Client: The target is a YtkA-like protein from Alphaproteobacteria, and the binder is an antibody Fv with a heavy and a light chain.
Target sequence: MRVLAFLAGLSAAPALACAPDPDALALTPEATASLVAYATLAPGRLSQPFEMQLVFCGEDAPAIQRVEVSAIMPAHQHGMNYEPVVTALDDGRFSVSGMVFHMPGSWQVQVAAFGDGEPVFYTLEVEAR
Starting heavy and light chains: VH: QVQLVQSGGGVVQPGRSLKLSCLASGYSLEYSFMNWVKQRPGRGLEWIGRIDPKDGDTHYNQDFKDRFTISRDKSKNTLYLQMNSLRPEDTAVYYCARLFLNFFADWGQGTLVTVSS VL: DIQMTQSPSTLSASVGDRVTITCKASENINNKLSWYQQKPGKAPKLLIYGASKLYTGVPSRFSGSGSGTDFTLTISSLQPDDFATYYCGQLYDPPFTFGQGTKVEVK

Co-folded model of the target and the binder:
Amino acid sequence: MRVLAFLAGLSAAPALACAPDPDALALTPEATASLVAYATLAPGRLSQPFEMQLVFCGEDAPAIQRVEVSAIMPAHQHGMNYEPVVTALDDGRFSVSGMVFHMPGSWQVQVAAFGDGEPVFYTLEVEAR
Amino acid sequence: QVQLVQSGGGVVQPGRSLKLSCLASGYSLEYSFMNWVKQRPGRGLEWIGRIDPKDGDTHYNQDFKDRFTISRDKSKNTLYLQMNSLRPEDTAVYYCARLFLNFFADWGQGTLVTVSS
Amino acid sequence: DIQMTQSPSTLSASVGDRVTITCKASENINNKLSWYQQKPGKAPKLLIYGASKLYTGVPSRFSGSGSGTDFTLTISSLQPDDFATYYCGQLYDPPFTFGQGTKVEVK
């Protein structure tokens, strides 16, 4: 059933946080967690800002109070020079602006979700070209 | 819950070797930058080095790199510190610590190493 | 290497006092500064990350400020549980380095 066709043109009625974009990548939690995270991003040219969308799925997604985002190149021991800006949208959805990969190679995107309990940490490997 | 449980310390004579262990539970250590930190009695904290996620490349404070080696065993989810040619000034508590987002949130309980004649 | 200098080395204070500890980096570390609390026989405990962000479970009487080279940890109203040694640490550039510590003790 194509529910998306009936919702075309409507801005976000609160959807359940577990409806990620078809092209979203699953983030790897560092520990077993009921809170699953997805990222949609398309890094463009090196040194140009890009956006990332984060969607958290699970019973505790509405309880997320803060999300922290960074990225680091393991091979170079340095990360992004400036913190990206994280903006909460709806329960479990976040927009991340100002992501910049200034060097080609493997980047580890790091995400921490802070809610009522212990923070949940996630990683995503991204190649920059 | 994430925990780092350390073992392997003790009293050893100068010139000997010792291997410290740090067992991670509640997460896989291969996804994090794992670190060792030294604290001499009554003194501050001194970063020894780290092992990177995935590829396992190691990076050291120059003060330690000739005698200390960081390694891990992914099948045992355990981080190691091999300390060779021990000297009295190596007497310290050694901590393992997980680095994420530019901070050390998770620390092992510390392992005392005493190097004396 | 980036040197981290804390002031003061020892601070005598009473419950209820406002306590301020400073940390100076020898070069710009942006906001890559963390504050840790350590009690005898225990591992360090993270209080503040990113210079000013309170870690989960840390009481709101703790706050951090600063960027670049000059940073401050403030305890707005000292509690009995706050008598401890405090360290700043930079995680901007390896080797990662820490201040020498500030012991907050009973006046």
Which surfaces meet?

Consultant: Numbering runs sequentially along each chain. In the starting model, heavy Phe100 and Leu101 (CDR-H3) lie over target strand residues including Val69, Val111 and Phe121, while heavy Arg98 forms a salt bridge with target Glu30. Heavy Arg50 and His59 (CDR-H2) meet target Gln77. On the light chain, Tyr49 and Lys53 engage target Glu68, and Tyr55 rests on target Phe114 and Pro119. Both the structures and the rankings are computed; no experiment backs them.

Client: The first variant carries heavy F33H and D52Y. What do the old residues do?

Consultant: Phe33 (CDR-H1) covers target Ile72 and Pro74; Asp52 (CDR-H2) only grazes Pro74. Predicted binding is improved, and this variant becomes the incumbent. His33 keeps Pro74 but gives up Ile72. Tyr52 lies on Pro74 and hydrogen-bonds to target Gln108 and Glu125. The likely reason is that tyrosine offers both an aromatic face and a polar group here, though the two substitutions arrive together.

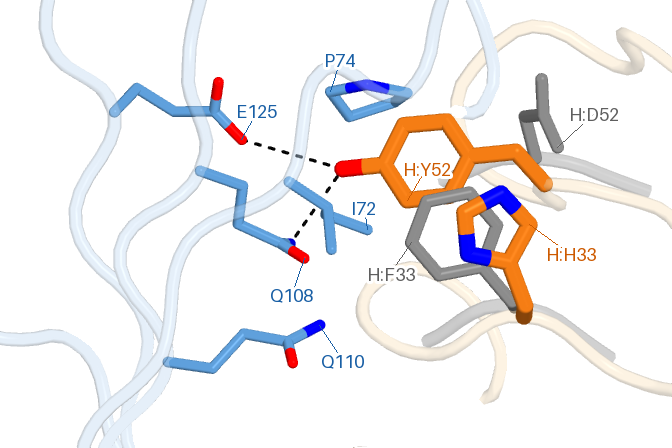
Heavy F33H and D52Y near target Ile72, Pro74, Gln108, Gln110 and Glu125, with old side chains gray, new ones orange and target residues blue. Throughout, dashed lines are the polar contacts of just the one model drawn; some don't hold up in repeat predictions, and the text doesn't count them.

Client: Next, heavy H33F, which restores the phenylalanine, with D57N.

Consultant: His33 touches target Pro74, and Asp57 (CDR-H2) sits at the edge of Pro74 and Ala75. Predicted binding is unchanged, so the incumbent stays. Phe33 regains Ile72, and Asn57 keeps the same marginal position. Histidine and phenylalanine look interchangeable at 33, which hints that Tyr52 matters more to the previous result, although D57N could be masking a difference.

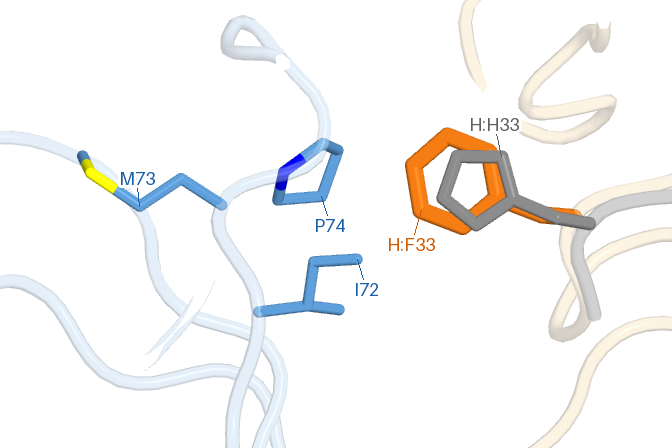
Heavy H33F beside target Ile72, Met73 and Pro74.

Client: What about heavy F100Y with light K53Y and Y55F?

Consultant: Heavy Phe100 reaches target Glu30, Gln110, Val111, Phe121 and Thr123. Light Lys53 (CDR-L2) pairs with the acids Glu68 and Glu83, and light Tyr55 (CDR-L2) covers Phe114. The variant underperforms the incumbent in silico by a wide margin and is set aside. The model places none of the new side chains dependably, so their contacts can't be read. Losing the positive charge of Lys53 beside two acids may contribute, but the three effects can't be separated.

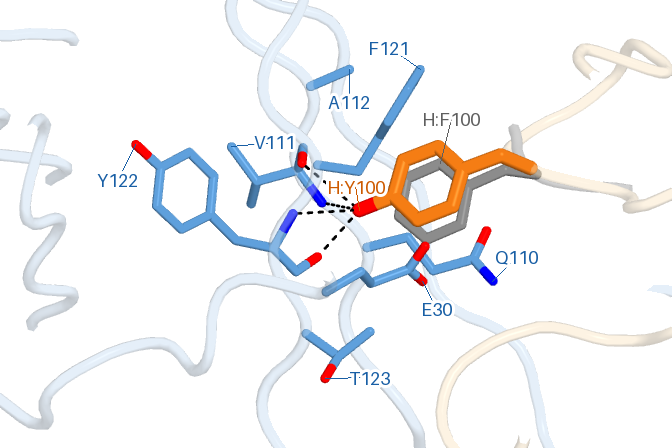
Heavy F100Y among target Glu30, Gln110, Val111, Ala112, Phe121, Tyr122 and Thr123.

Client: Then heavy R98K with light Y55D.

Consultant: Heavy Arg98 (CDR-H3) bridges to target Glu30 and lies along Phe121; light Tyr55 covers Phe114. The modelled interaction gets weaker, and the incumbent holds. Lys98 keeps the salt bridge but loses Phe121, while Asp55 finds no stable partner. Heavy Leu101 also loses Ala112, despite new hydrogen bonds from heavy Asn102 to Ser70 and light Asn30 to the backbone of Asn81. A small, charged aspartate probably replaces an aromatic ring poorly beside Phe114, but the pairing leaves the blame shared.

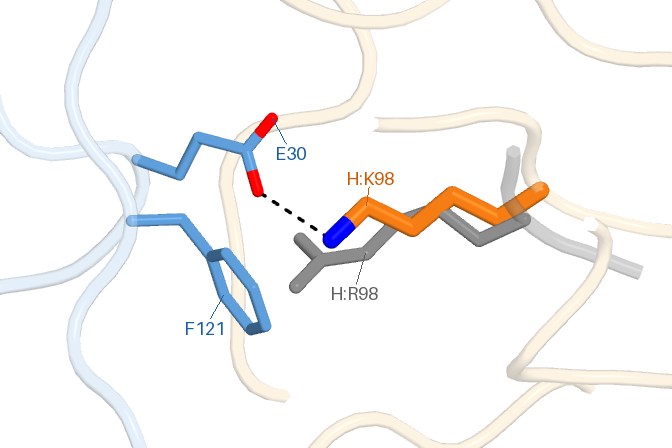
Heavy R98K beside target Glu30 and Phe121.

Client: Now heavy G26H, light Y49L and light Y55R.

Consultant: Heavy Gly26 (CDR-H1) just brushes target Ala31. Light Tyr49, a framework residue, hydrogen-bonds to Arg66 and Glu68, and light Tyr55 covers Phe114. The trio is expected to reduce affinity sharply, so the incumbent remains. None of the replacements has a reliable modelled position. Leucine has no polar side-chain group to offer Arg66 and Glu68, which may be part of the loss; the trio hides each share.

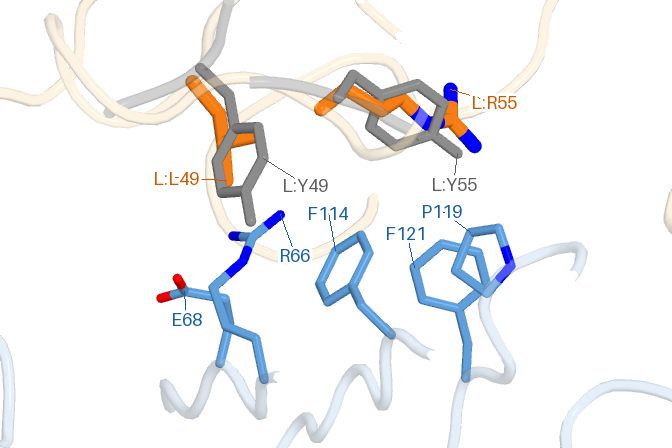
Light Y49L and Y55R near target Arg66, Glu68, Phe114, Pro119 and Phe121.

Client: Consider heavy S28N, Y52N and A105P.

Consultant: Ser28 (CDR-H1) makes a backbone-to-backbone hydrogen bond with target Glu30. Tyr52 holds Pro74, Gln108 and Glu125, and Ala105 (CDR-H3) has no lasting contact. Predicted binding is reduced, and the incumbent is kept. Asn28 preserves its backbone bond and Pro105 gains Phe121, but Asn52 only skims Pro74. Tyr31's backbone bond to Gln108 and Leu101's contact with Ala112 also disappear. The shorter, non-aromatic asparagine at 52 is a plausible cause, not an isolated one.

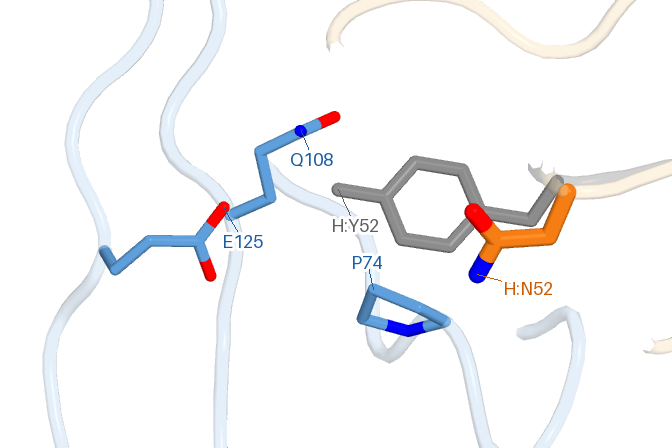
Heavy Y52N facing target Pro74, Gln108 and Glu125.

Client: And heavy R50H, Y52N and T58N?

Consultant: Arg50 hydrogen-bonds to target Gln77, Tyr52 has the contacts just described, and Thr58 (CDR-H2) has no steady one. This variant underperforms in silico, leaving the incumbent in place. His50 keeps Gln77 and adds packing there; Asn58 stays idle. Asn52 again loses Gln108 and Glu125. Light Asn30 reaches the backbone of Asn81 and light Thr56 meets Phe114, without rescuing the prediction. Y52N is common to both of these weaker trios, which strengthens the suspicion against it.

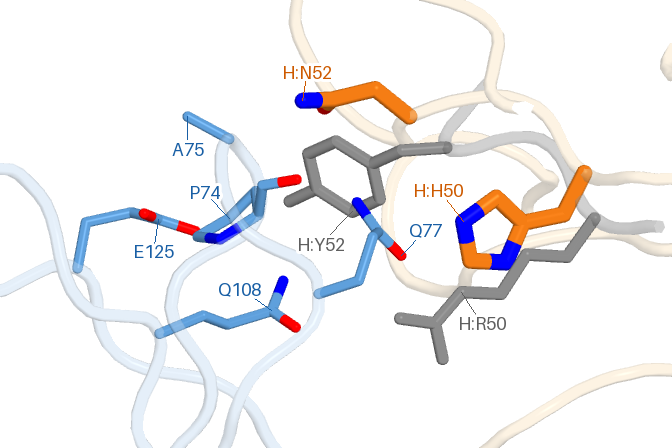
Heavy R50H and Y52N near target Pro74, Ala75, Gln77, Gln108 and Glu125.

Client: Light Y49K and Y55I come next.

Consultant: Tyr49 engages target Arg66 and Glu68; Tyr55 covers Phe114. The modelled interaction gets much weaker, and the incumbent stands. Lys49 forms a salt bridge with Glu68 but no longer bonds to Arg66, and Ile55 has no stable contact. Elsewhere, heavy His59 loses Gln77 and heavy Arg98 loses Phe121, while light Phe96 gains Gln77. Isoleucine lacks the aromatic ring that tyrosine sets against Phe114, a possible reason that the pairing can't confirm.

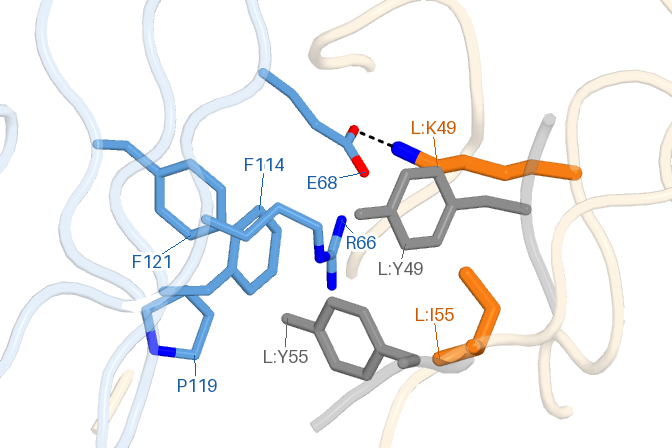
Light Y49K and Y55I near target Arg66, Glu68, Phe114, Pro119 and Phe121.

Client: Take heavy Y31F, D57N and N102F.

Consultant: Tyr31 (CDR-H1) touches target Thr28 and Glu30, with a backbone hydrogen bond to Gln108. Asp57 is marginal at Pro74 and Ala75, and Asn102 (CDR-H3) is marginal at Ser70. The trio outperforms the incumbent in silico and replaces it. Phe31 keeps Glu30 and the backbone bond but drops Thr28; Asn57 is still marginal. Phe102 now packs against Ser70, while Leu101 loses Ala112. Phenylalanine's greater bulk at 102 may help, but no single substitution can claim the gain.

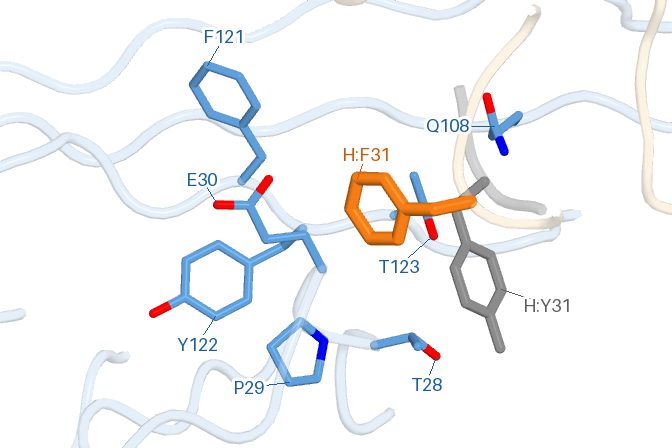
Heavy Y31F near target Thr28, Pro29, Glu30, Gln108, Phe121, Tyr122 and Thr123.

Client: From there, heavy R50I with P53F.

Consultant: Arg50 hydrogen-bonds to target Gln77, and Pro53 (CDR-H2) has no steady contact. The pair is expected to enhance affinity and becomes the incumbent. Ile50 packs on Gln77; Phe53 still touches nothing lasting. His33 gains hydrogen bonds to Gln77 and Gln108, and His59 gains one to the backbone of Ala75. Phe31 loses Glu30, and light Leu54 loses a backbone bond to Arg66. The smaller, uncharged isoleucine may leave room for His33, though P53F's share is unknown.

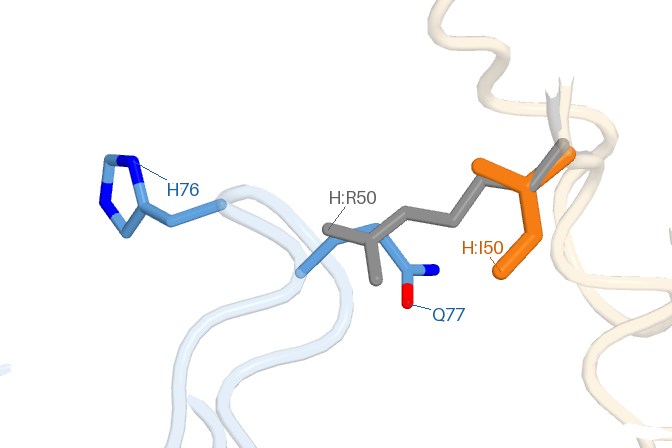
Heavy R50I beside target His76 and Gln77.

Client: Now heavy R98I and L101D.

Consultant: Arg98 pairs with target Glu30 and lies on Phe121. Leu101 (CDR-H3) nestles among Glu68, Val69, Ser70, Gln110 and Ala112, with a backbone hydrogen bond to Gln110. Predicted binding is reduced severely, and the incumbent remains. Neither new side chain is placed reliably. Aspartate brings a negative charge to a partly greasy site that includes Glu68, a likely problem, but R98I changes at the same time.

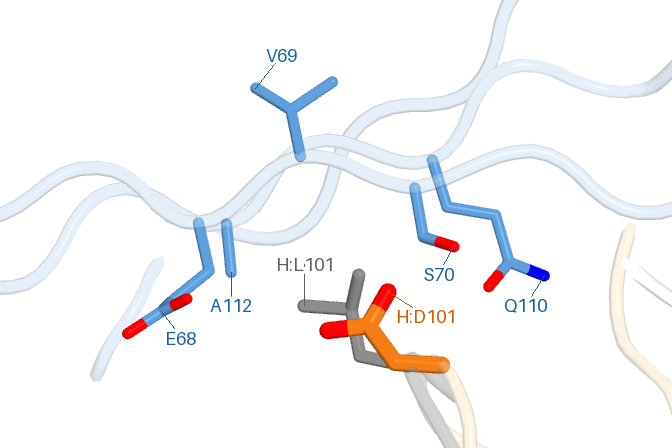
Heavy L101D, laid onto the earlier design's pose, near target Glu68, Val69, Ser70, Gln110 and Ala112.

Client: Light N31K and Y49N?

Consultant: Asn31 (CDR-L1) hydrogen-bonds to target Glu83; Tyr49 holds Arg66 and Glu68. The variant matches the incumbent in prediction and doesn't displace it. Lys31 only skirts Glu83, while Asn49 keeps Glu68 but loses Arg66. Lys53's bridge to Glu68 goes too. In exchange, heavy His33 meets Ile72, heavy Phe102 meets Ala71, and light Lys32 bonds to the backbone of Met80. These gains may offset the losses.

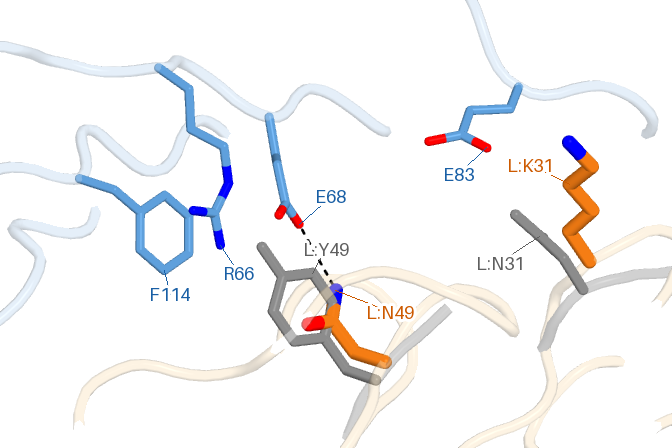
Light N31K and Y49N near target Arg66, Glu68, Glu83 and Phe114.

Client: Heavy S28A, again with R98I.

Consultant: Ser28 has its backbone bond to target Glu30, and Arg98 has its salt bridge there plus Phe121. Predicted binding is unchanged, so the incumbent stays. Ala28 loses the backbone bond, and Ile98 has no steady contact. Tyr27 instead hydrogen-bonds to Glu30, Phe103 meets Phe121, and Phe100 trades Thr123 for Tyr122. Phe102 loses Ser70, and light Asn30 loses Asn81. Since R98I is tolerated here, L101D looks the likelier culprit in the earlier pair.

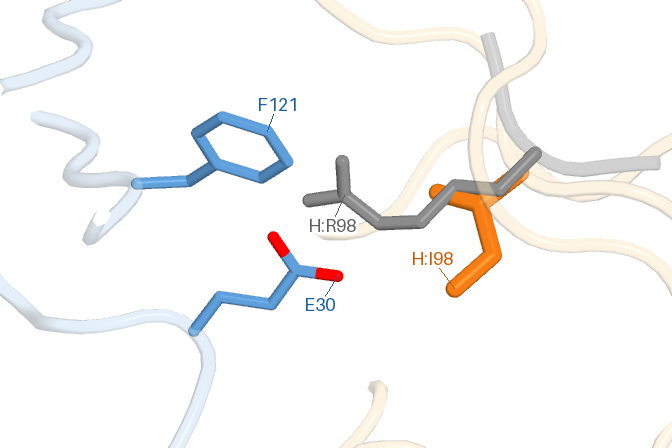
Heavy R98I beside target Glu30 and Phe121.

Client: Heavy S28T and F31Y?

Consultant: Ser28 bonds through its backbone to target Glu30. Phe31 touches Thr28, Thr123 and Glu125, with a backbone bond to Gln108. The prediction shows no real change, and the incumbent is retained. Both replacements reproduce all those contacts. Either aromatic seems to suit position 31, and tyrosine's extra hydroxyl finds no recorded partner.

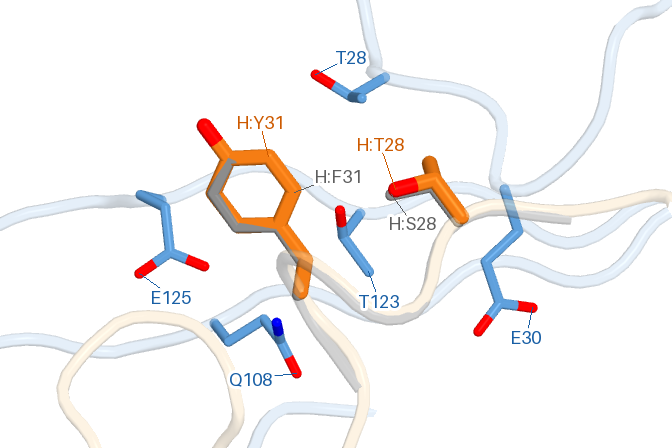
Heavy S28T and F31Y near target Thr28, Glu30, Gln108, Thr123 and Glu125.

Client: Heavy H59F with L101P.

Consultant: His59 (CDR-H2) covers target His76 and Gln77 and hydrogen-bonds to the backbone of Ala75; Leu101 has the broad contacts described earlier. The modelled interaction gets weaker, and the incumbent holds. Phe59 keeps the packing without the hydrogen bond. Pro101 retains only Ala112 and loses the backbone bond to Gln110. Proline's smaller side chain probably fills this site less well, though H59F may share the cost.

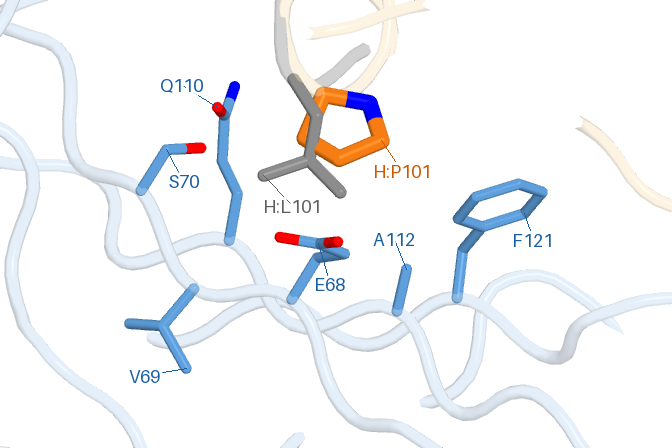
Heavy L101P near target Glu68, Val69, Ser70, Gln110, Ala112 and Phe121.

Client: Finally, heavy F31H with light Y92Q.

Consultant: Phe31 has the contacts seen two variants ago, and light Tyr92 (CDR-L3) merely brushes target His78. Predicted binding is unchanged, and the incumbent stays. His31 keeps the Gln108 backbone bond and Thr123 but loses Thr28 and Glu125; Gln92 has no steady contact. The surviving backbone bond may explain some of this tolerance.

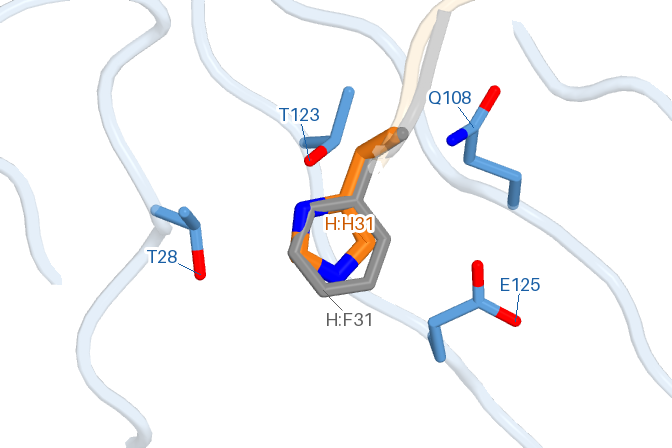
Heavy F31H near target Thr28, Gln108, Thr123 and Glu125.

Client: Which design finishes best?

Consultant: The one carrying heavy R50I and P53F on top of the earlier accepted substitutions. It is predicted to be far better than the start.
Final heavy and light chains: VH: QVQLVQSGGGVVQPGRSLKLSCLASGYSLEFSHMNWVKQRPGRGLEWIGIIYFKDGNTHYNQDFKDRFTISRDKSKNTLYLQMNSLRPEDTAVYYCARLFLFFFADWGQGTLVTVSS VL: DIQMTQSPSTLSASVGDRVTITCKASENINNKLSWYQQKPGKAPKLLIYGASKLYTGVPSRFSGSGSGTDFTLTISSLQPDDFATYYCGQLYDPPFTFGQGTKVEVK

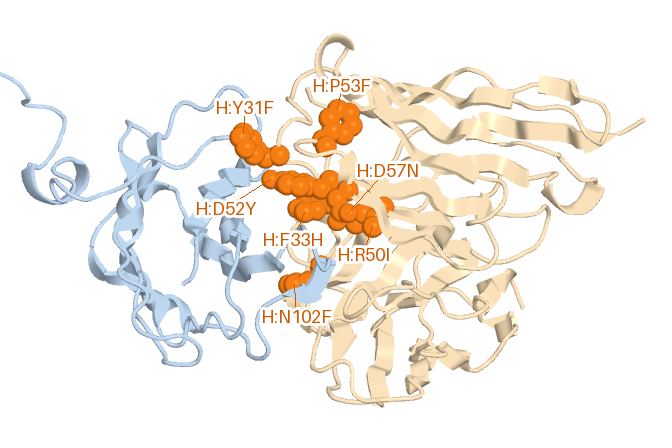
The whole final complex, with the target pale blue, the binder pale orange and side chains that differ from the start shown as orange spheres.

Client: So what does this target want from a binder?

Consultant: The predictions favor a greasy, well-filled CDR-H3: leucine at heavy 101, where aspartate and proline both appear in weaker variants, and phenylalanine at 100, whose only replacement comes in a failed trio. Phe102 belongs to a winning trio. In CDR-H2, keep Tyr52 for Pro74, Gln108 and Glu125, and avoid asparagine there. Ile50 against Gln77 looks favorable, with P53F's contribution unresolved.

On the light chain, keep Tyr55 over Phe114: every variant that changes it is predicted to be weaker, though always alongside other substitutions. Lys53 suits the acids Glu68 and Glu83. Tyr49 is less clear, since asparagine is tolerated but leucine and lysine appear only in poor combinations.

Heavy 28, 31 and 33 accept several side chains. Arg98 matches Glu30 by charge, yet isoleucine is tolerated in one pairing, so that salt bridge looks helpful rather than essential. Above all, avoid putting a negative charge at heavy 101, or trading the aromatic rings at heavy 52 and light 55 for small or charged side chains.